Student: Which surface of the target, the chloroplast ATP synthase epsilon chain, does this 80-residue minibinder cover?

The target sequence is MTLNLCVLTPNRIVWDSEVKEIILSTNSGQIGVLANHAPIATAVDIGILKIRLANQWLTMALMGGFARIGNNEITILVNDAEKNSDIDPQEAQQTLEIAEANLRKAEGKRQTIEANLALRRARTRVEALNTI

The starting design is QISHLEILEEFYEILKDFSADELFYLFINNGMEDTLEKLLKFFIKKDKKNRKKYKRLLKRLRRRRRRGGGEEEEEEEEEQ

Structure prediction before any mutation:
């Protein structure tokens, strides 16, 4: 039994290969996906995607989007995604500090919503570095 | 291996059955305004039958982005 994972942003393919399992953060909680999982379509939270290969786990930071699962295929469509190996630790920490400052300075409903989204994304990138 | 156009086609195949309101809320709530704009430009070219729906949604999105997003409460005259 094989399970094919494809992770896409609007501009590029981030991942496209066979995998053994994924753990995906959805708006209703984390789900684990193995071969022969029932069909679903779901929103994908800003959070961590874990991918199991034959003998190791890999981690990606996902910036929110959608997933379709079925017929042993997983297609994940996200605003952006970064493998933990591609995340620059210094830049990720600097981005987190900027996001924290922007939240403190946010005024009104729109700025606060945007600042919270940016903070969630920045925290997730740092979390991906720590989840090896 | 997969071209930019093929990526946009995958997005279309997943999202084509969503209503305009569903698309708007799902993308806005996930902070994906830039992505929605790119997709709508493609959907307008791709789907002649739903072109009016996507053009209207794109106009709504651009108005929201230009005005800061907080002032758009009234519905447009779209029920005709």
């Amino acid at each position: 039994m094989t399970l094919n994972l494809c992770v896409l942003t609007p501009n590029r393919i981030v991942w496209d290969s066979e995998v053994k399992e994924i753990i995906l953060s959805t708006n209703s909680g984390q789900i684990g996906v193995l071969a022969n999982h029932a069909p679903i379509a779901t929103a994908v939270d800003i959070g961590i995607l874990k991918i199991r290969l034959a003998n190791q786990w890999l981690t990606m930071a996902l910036m929110g989007g959608f997933a379709r699962i079925g017929n042993n295929e997983i297609t994940i469509l996200v605003n952006d995604a970064e493998k933990n190996s591609d995340i620059d630790p210094q830049e990720a920490q600097q981005t987190l500090e900027i996001a924290e400052a922007n939240l403190r300075k946010a005024e009104g409903k729109r700025q606060t919503i945007e600042a919270n989204l940016a903070l969630r994304r920045a925290r997730t990138r740092v979390e991906a570095l720590n989840t090896i | 291996q997969i071209s930019h156009l093929e990526i946009l086609e995958e997005f279309y195949e997943i999202l084509k059955d969503f209503s305009a309101d569903e698309l708007f809320y799902l993308f806005i709530n996930n902070g994906m305004e830039d992505t929605l704009e790119k997709l709508l430009k493609f959907f307008i070219k791709k789907d002649k039958k739903n072109r009016k729906k996507y053009k209207r949604l794109l106009k709504r999105l651009r108005r929201r982005r230009r005005r800061g997003g907080g002032e758009e409460e009234e519905e447009e005259e779209e029920e005709q």

Tutor: It covers strands and loops around target P10, F66, R68 and L77, and reaches the helical residues R110 and R121. All structures and binding outcomes here are computational estimates, not measurements.

Student: The first round makes the binder replacements I2->E/F11->K/L26->K. I2 rests on target I13, F11 on target T9, P10 and L77, and L26 on target F66.

Tutor: It ranks worse, and the start remains the incumbent, the best design so far. No reliable pose emerges, probably because charges suit these nonpolar contacts poorly.

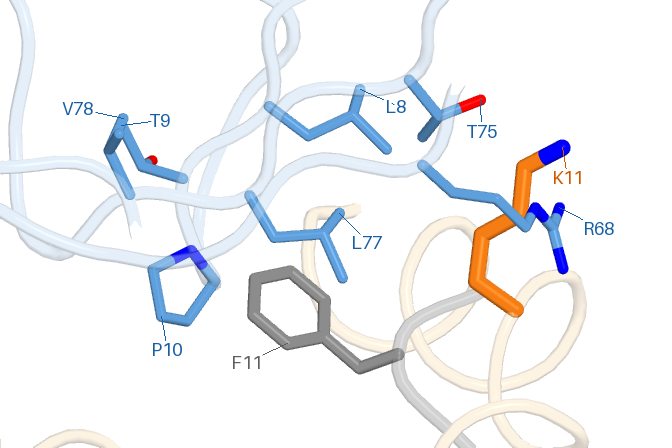
F11->K laid onto the earlier pose near target P10 and L77, with the old side chain gray, the new orange and the target blue. Here and below, any dashes link polar atoms that lie close in one sampled model; the text follows the consensus of the predictions, so the two can differ.

Student: What about E10->K/N30->I? E10 touches target L8 and pairs with target R68, while N30's backbone hydrogen-bonds to target R121.

Tutor: That comes out ahead in the prediction, so both carry forward. K10 keeps L8 but loses the salt bridge, and binder E13 gains a backbone bond to R68. I30 keeps its bond and adds packing on target G64, which may be the benefit.

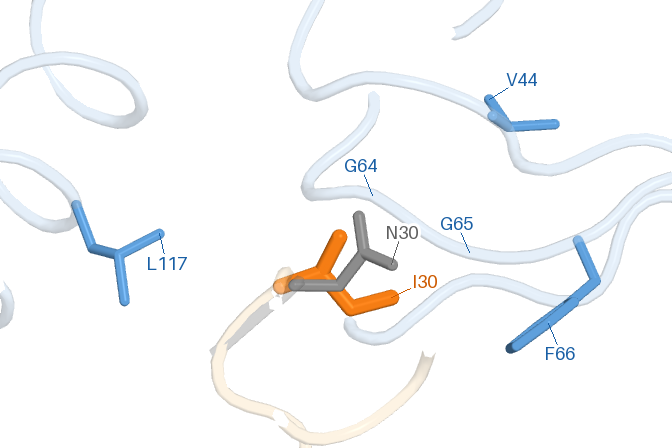
N30->I beside target G64, G65 and F66.

Student: Next is I7->S/I30->V/M32->K. I7 lies against target P10, N11 and R12, I30 against target G64, and M32 against target N79.

Tutor: It is predicted to bind worse and is dropped. Its placement is uncertain, so lost nonpolar packing is only a plausible explanation.

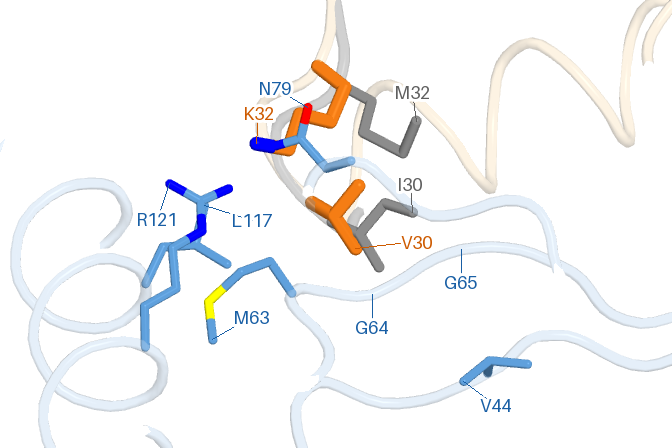
I30->V/M32->K laid onto the earlier pose near target G64, N79 and R121.

Student: And L15->A/D17->N, where L15 contacts target F66 and D17 forms a salt bridge with target R68?

Tutor: The ranking hardly moves, and the incumbent stays. A15 only grazes F66, while N17 rests on target A41. Neither old contact appears essential.

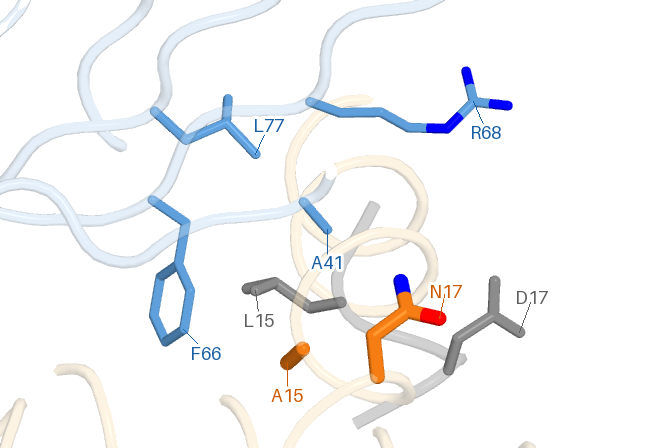
L15->A/D17->N near target A41, F66 and R68.

Student: How does M32->L/G68->A fare? M32 meets target N79, and binder G68's backbone bonds to target R110.

Tutor: It comes out behind in the prediction and is discarded. Without a dependable pose, the contacts cannot explain why.

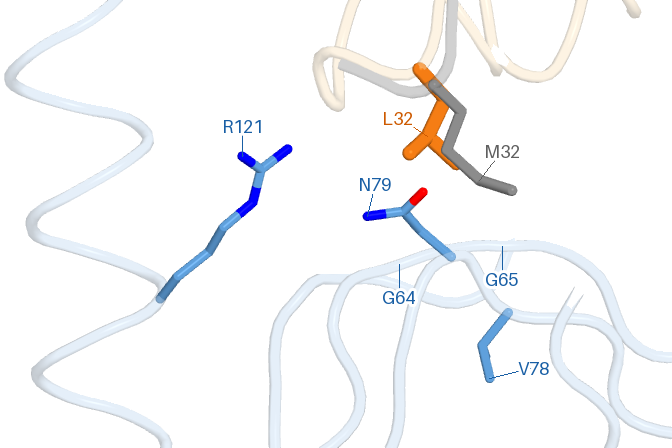
M32->L near target V78, N79 and R121.

Student: Then E13->D/L26->N. E13 has its backbone bond to target R68, and L26 sits on target A43 and F66.

Tutor: This ranks far better and becomes the incumbent. D13 forms a salt bridge with R68, and N26 retains both packing partners. The shorter acid may meet the arginine more neatly, though neither replacement is tested alone.

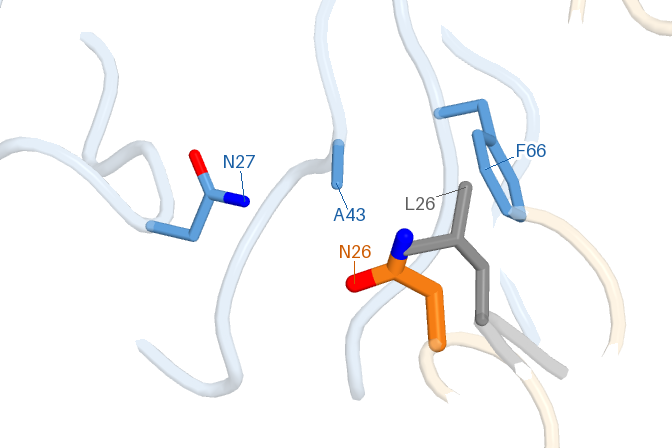
L26->N beside target N27, A43 and F66.

Student: What of F27->L/M32->L? F27 leans on target F66, and M32 now on target V78 and N79.

Tutor: The pair is predicted to destabilize the complex greatly and is not kept. L27 still reaches F66, but L32 loses V78, and backbone bonds to target R110 and R120 disappear. Losing the aromatic ring or adding a branch at 32 could disturb the fit.

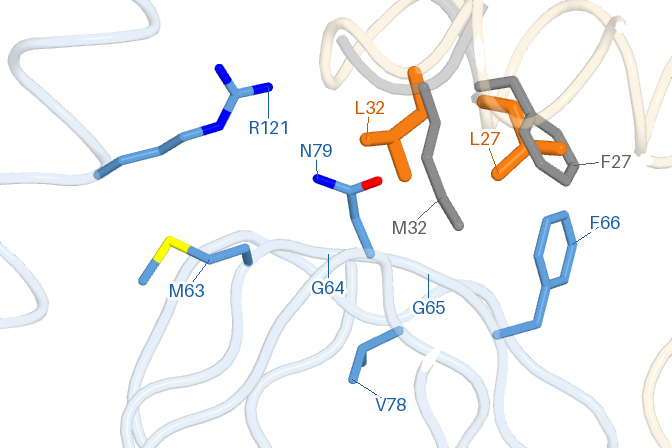
F27->L/M32->L near target F66, V78 and N79.

Student: Consider L15->M/N29->E/I30->T. L15 touches target F66, N29 hydrogen-bonds to target R120, and I30 packs against target I46 and G64.

Tutor: It falls far behind in the prediction, leaving the incumbent in place. All three new residues merely brush the target, and the bonds to R120 and binder D13's salt bridge vanish. Threonine may be too small and polar for that spot.

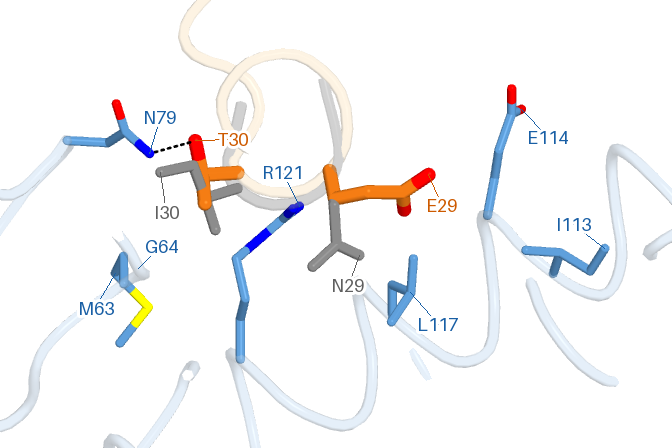
I30->T/N29->E near target G64, L117 and R121, with the old binder laid onto the new pose.

Student: And K10->S/F18->Y/E22->R? K10 contacts target L8, F18 covers target A41, T42 and F66, and E22 skims F66.

Tutor: Predicted binding is far worse, so none is retained. S10 scarcely reaches L8, Y18 keeps only F66, R22 grazes A41, and D13's bridge breaks. Thinner packing is a likely cause.

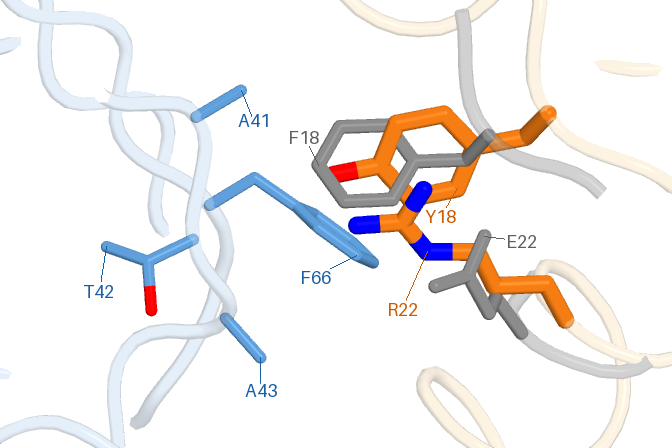
F18->Y/E22->R beside target A41, T42 and F66.

Student: Now K10->R/D13->N/L15->I, whose old residues meet target L8, R68 and F66 respectively.

Tutor: It ranks worse and is set aside. R10 and I15 keep their partners, but neutral N13 hardly touches R68, which points toward the missing charge pair.

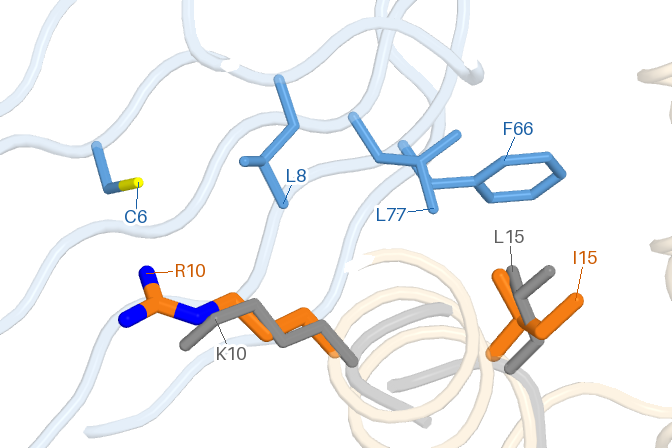
K10->R/L15->I near target L8, F66 and L77.

Student: What happens with I2->W/I30->E/G70->Q? I2 rests on target I13, I30 on target I46 and G64, and G70 just brushes target K109.

Tutor: It ranks far worse and is dropped. W2 adds target L8, and Q70 has no lasting contact. E30 gains a salt bridge to target R120 and a bond to I46's backbone, but sits close to target D45. Repulsion there may outweigh the gains.

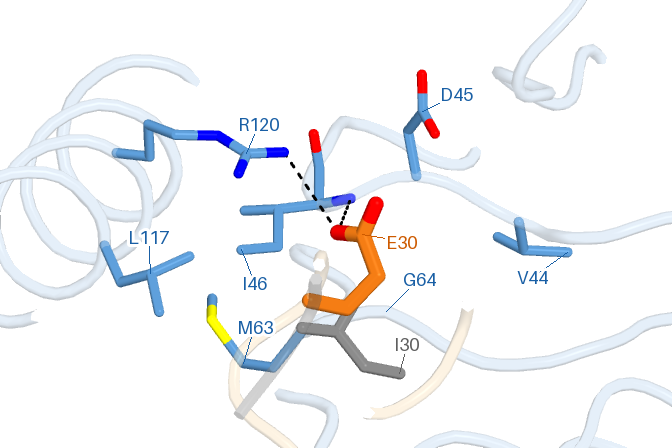
I30->E among target D45, I46 and R120.

Student: How about L15->F/I30->L, with L15 on target F66 and I30 on target I46 and G64?

Tutor: The prediction puts it far behind, so the incumbent holds. L30 keeps the same partners, but F15 loses steady contact, and D13's bridge and N29's backbone bond go. The bulky ring may shift the helices.

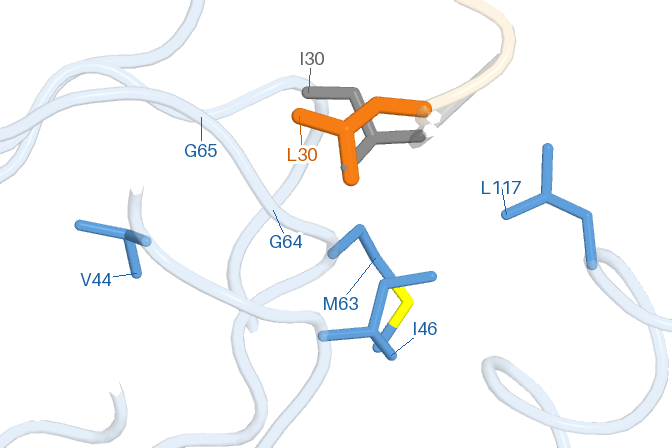
I30->L beside target I46, G64 and L117.

Student: Next, L5->E/N29->R/M32->A. L5 has no steady target contact, N29 bonds to target R120, and M32 touches target V78 and N79.

Tutor: These are predicted to stabilize the complex, and all carry forward. R29 pairs with target D45 and hydrogen-bonds to target N27, apparently offsetting its closeness to positive R120. A32 keeps N79, and E5 stays uninvolved. Binder N26 also bonds to N27, and binder L23 reaches target F66.

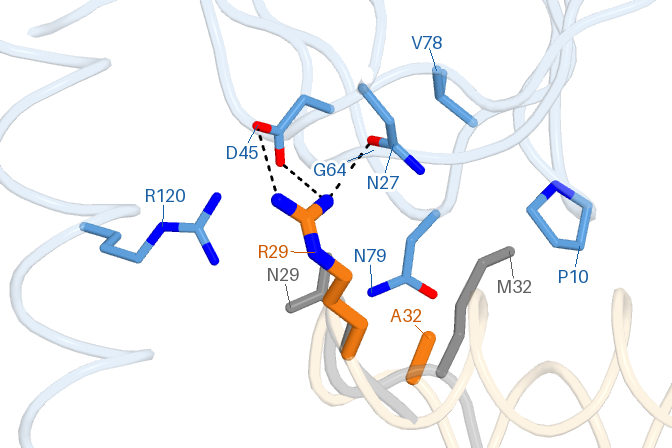
N29->R/M32->A near target N27, D45, N79 and R120.

Student: And K38->S/E71->D/E77->D? K38 hydrogen-bonds to target N11, while neither glutamate has a regular partner.

Tutor: It ranks about level, and the incumbent stays. None of the new residues holds a contact, so the N11 bond seems dispensable.

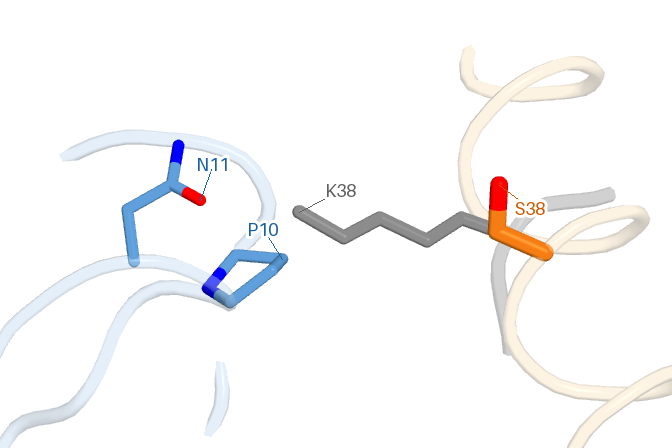
K38->S near target P10 and N11.

Student: What about I2->D/I28->L/A32->L? I2 meets target I13, I28 grazes target L117, and A32 meets target N79.

Tutor: It is predicted to bind far worse and is discarded. D2 and L28 have no stable contacts, L32 stays on N79, and binder L23 leaves target F66. Leucine at 32 accompanies a decline each time, though always alongside other replacements.

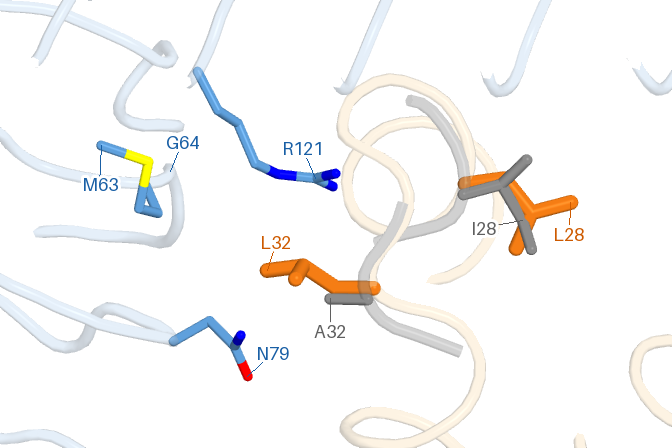
A32->L/I28->L near target G64, N79 and R121.

Student: Then I2->V/L8->F/L15->I. I2 touches target I13, binder L8 skims target P10, and L15 contacts target F66 and L77.

Tutor: It ranks far worse and is not kept. V2 holds I13 and F8 settles on P10, but I15 loses L77, and binder F11 loses target L8. Added bulk or altered branching may unseat the first helix.

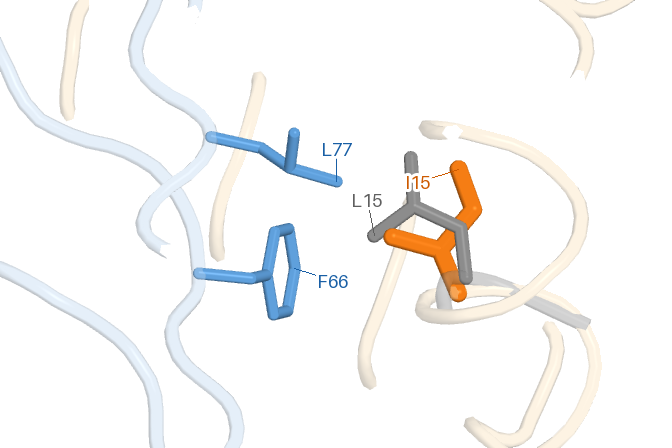
L15->I beside target F66 and L77.

Student: How does I7->A/R29->V do? I7 spans target P10, N11 and R12, and R29 engages target N27 and D45.

Tutor: It comes out far behind in the prediction, so both old residues stay. A7 reaches only P10, and V29 loses both polar partners. Either loss could matter.

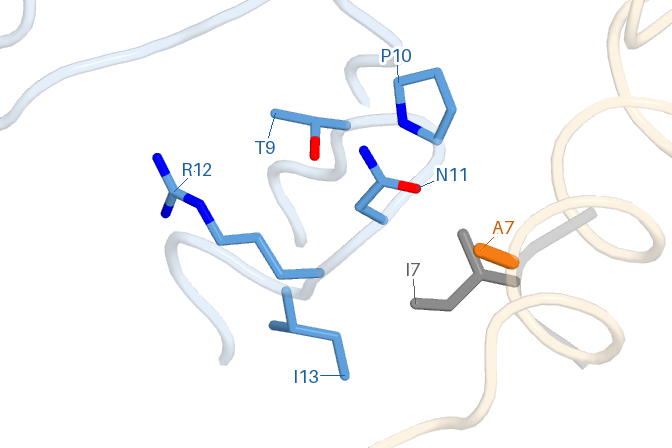
I7->A near target P10, N11 and R12.

Student: And F11->H/E22->R/I30->R? F11 lies on target L8, T9, P10 and L77, E22 skims target F66, and I30 packs against target I46 and G64.

Tutor: This is predicted to destabilize the complex greatly and is dropped. H11 keeps those partners, R22 grazes target A43, and R30 loses I46. Histidine may be too polar here, and R30 brings positive charge near target R121.

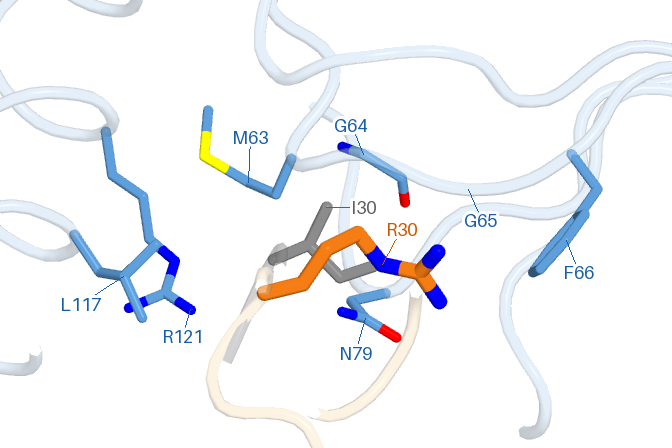
I30->R near target G64, L117 and R121.

Student: What about I2->M/F11->W/G68->M? I2 rests on target I13, F11 on that same patch, and binder G68's backbone bonds to target R110.

Tutor: It ranks better, and all three are kept. M2 holds I13, and M68 adds packing on R110. W11 trades target L8 for V78 and hydrogen-bonds to target T9's backbone. Tryptophan's broad ring and hydrogen-bond donor plausibly suit the patch, but the credit is shared.

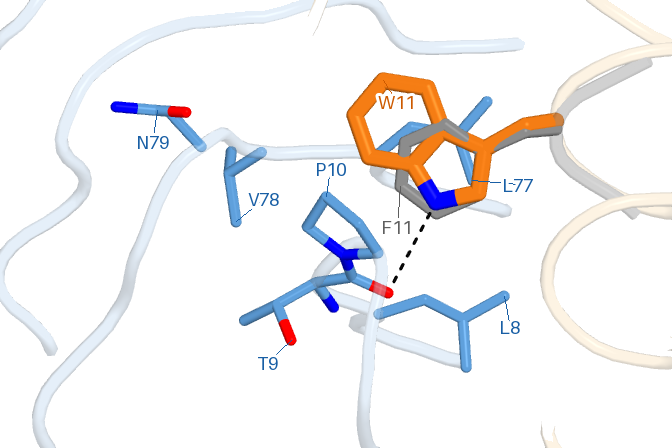
F11->W among target T9, P10, L77 and V78.

Student: Which design is best overall?

Tutor: That one, which ranks far better than the start and has a confidently predicted interface. It carries I2->M/L5->E/E10->K/F11->W/E13->D/L26->N/N29->R/N30->I/M32->A/G68->M.

Its sequence is QMSHEEILEKWYDILKDFSADELFYNFIRIGAEDTLEKLLKFFIKKDKKNRKKYKRLLKRLRRRRRRMGGEEEEEEEEEQ

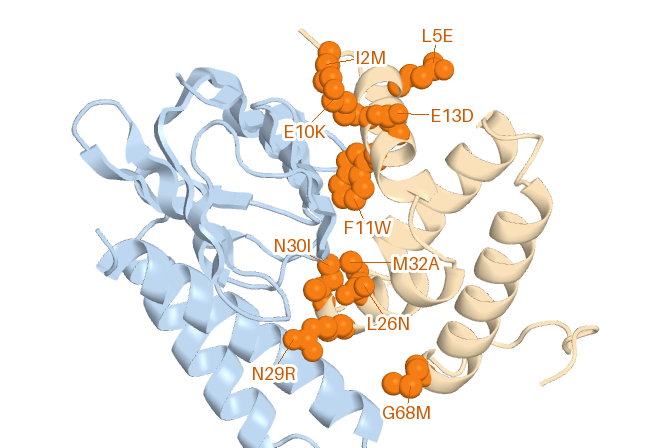
The final complex, with the target pale blue, the binder pale orange and side chains differing from the start as orange spheres.

Student: So what does this target want from a binder?

Tutor: Every round combines replacements, so individual preferences are inferences. The predictions favor a nonpolar core: a large aromatic at binder 11 over target P10 and L77, I7 and I14 alongside, F18 and F27 against target F66, and isoleucine at 30 against target I46 and G64. Around it, they favor aspartate at 13 for target R68, asparagine at 26 for target N27, and arginine at 29 for target D45. Alanine suffices at 32, and methionine suits 2 and 68.

They disfavor charge at 2, 11 or 30, shrinking 7, leucine at 32, and phenylalanine or isoleucine at 15. Even a new salt bridge may not pay if it places an acid beside target D45.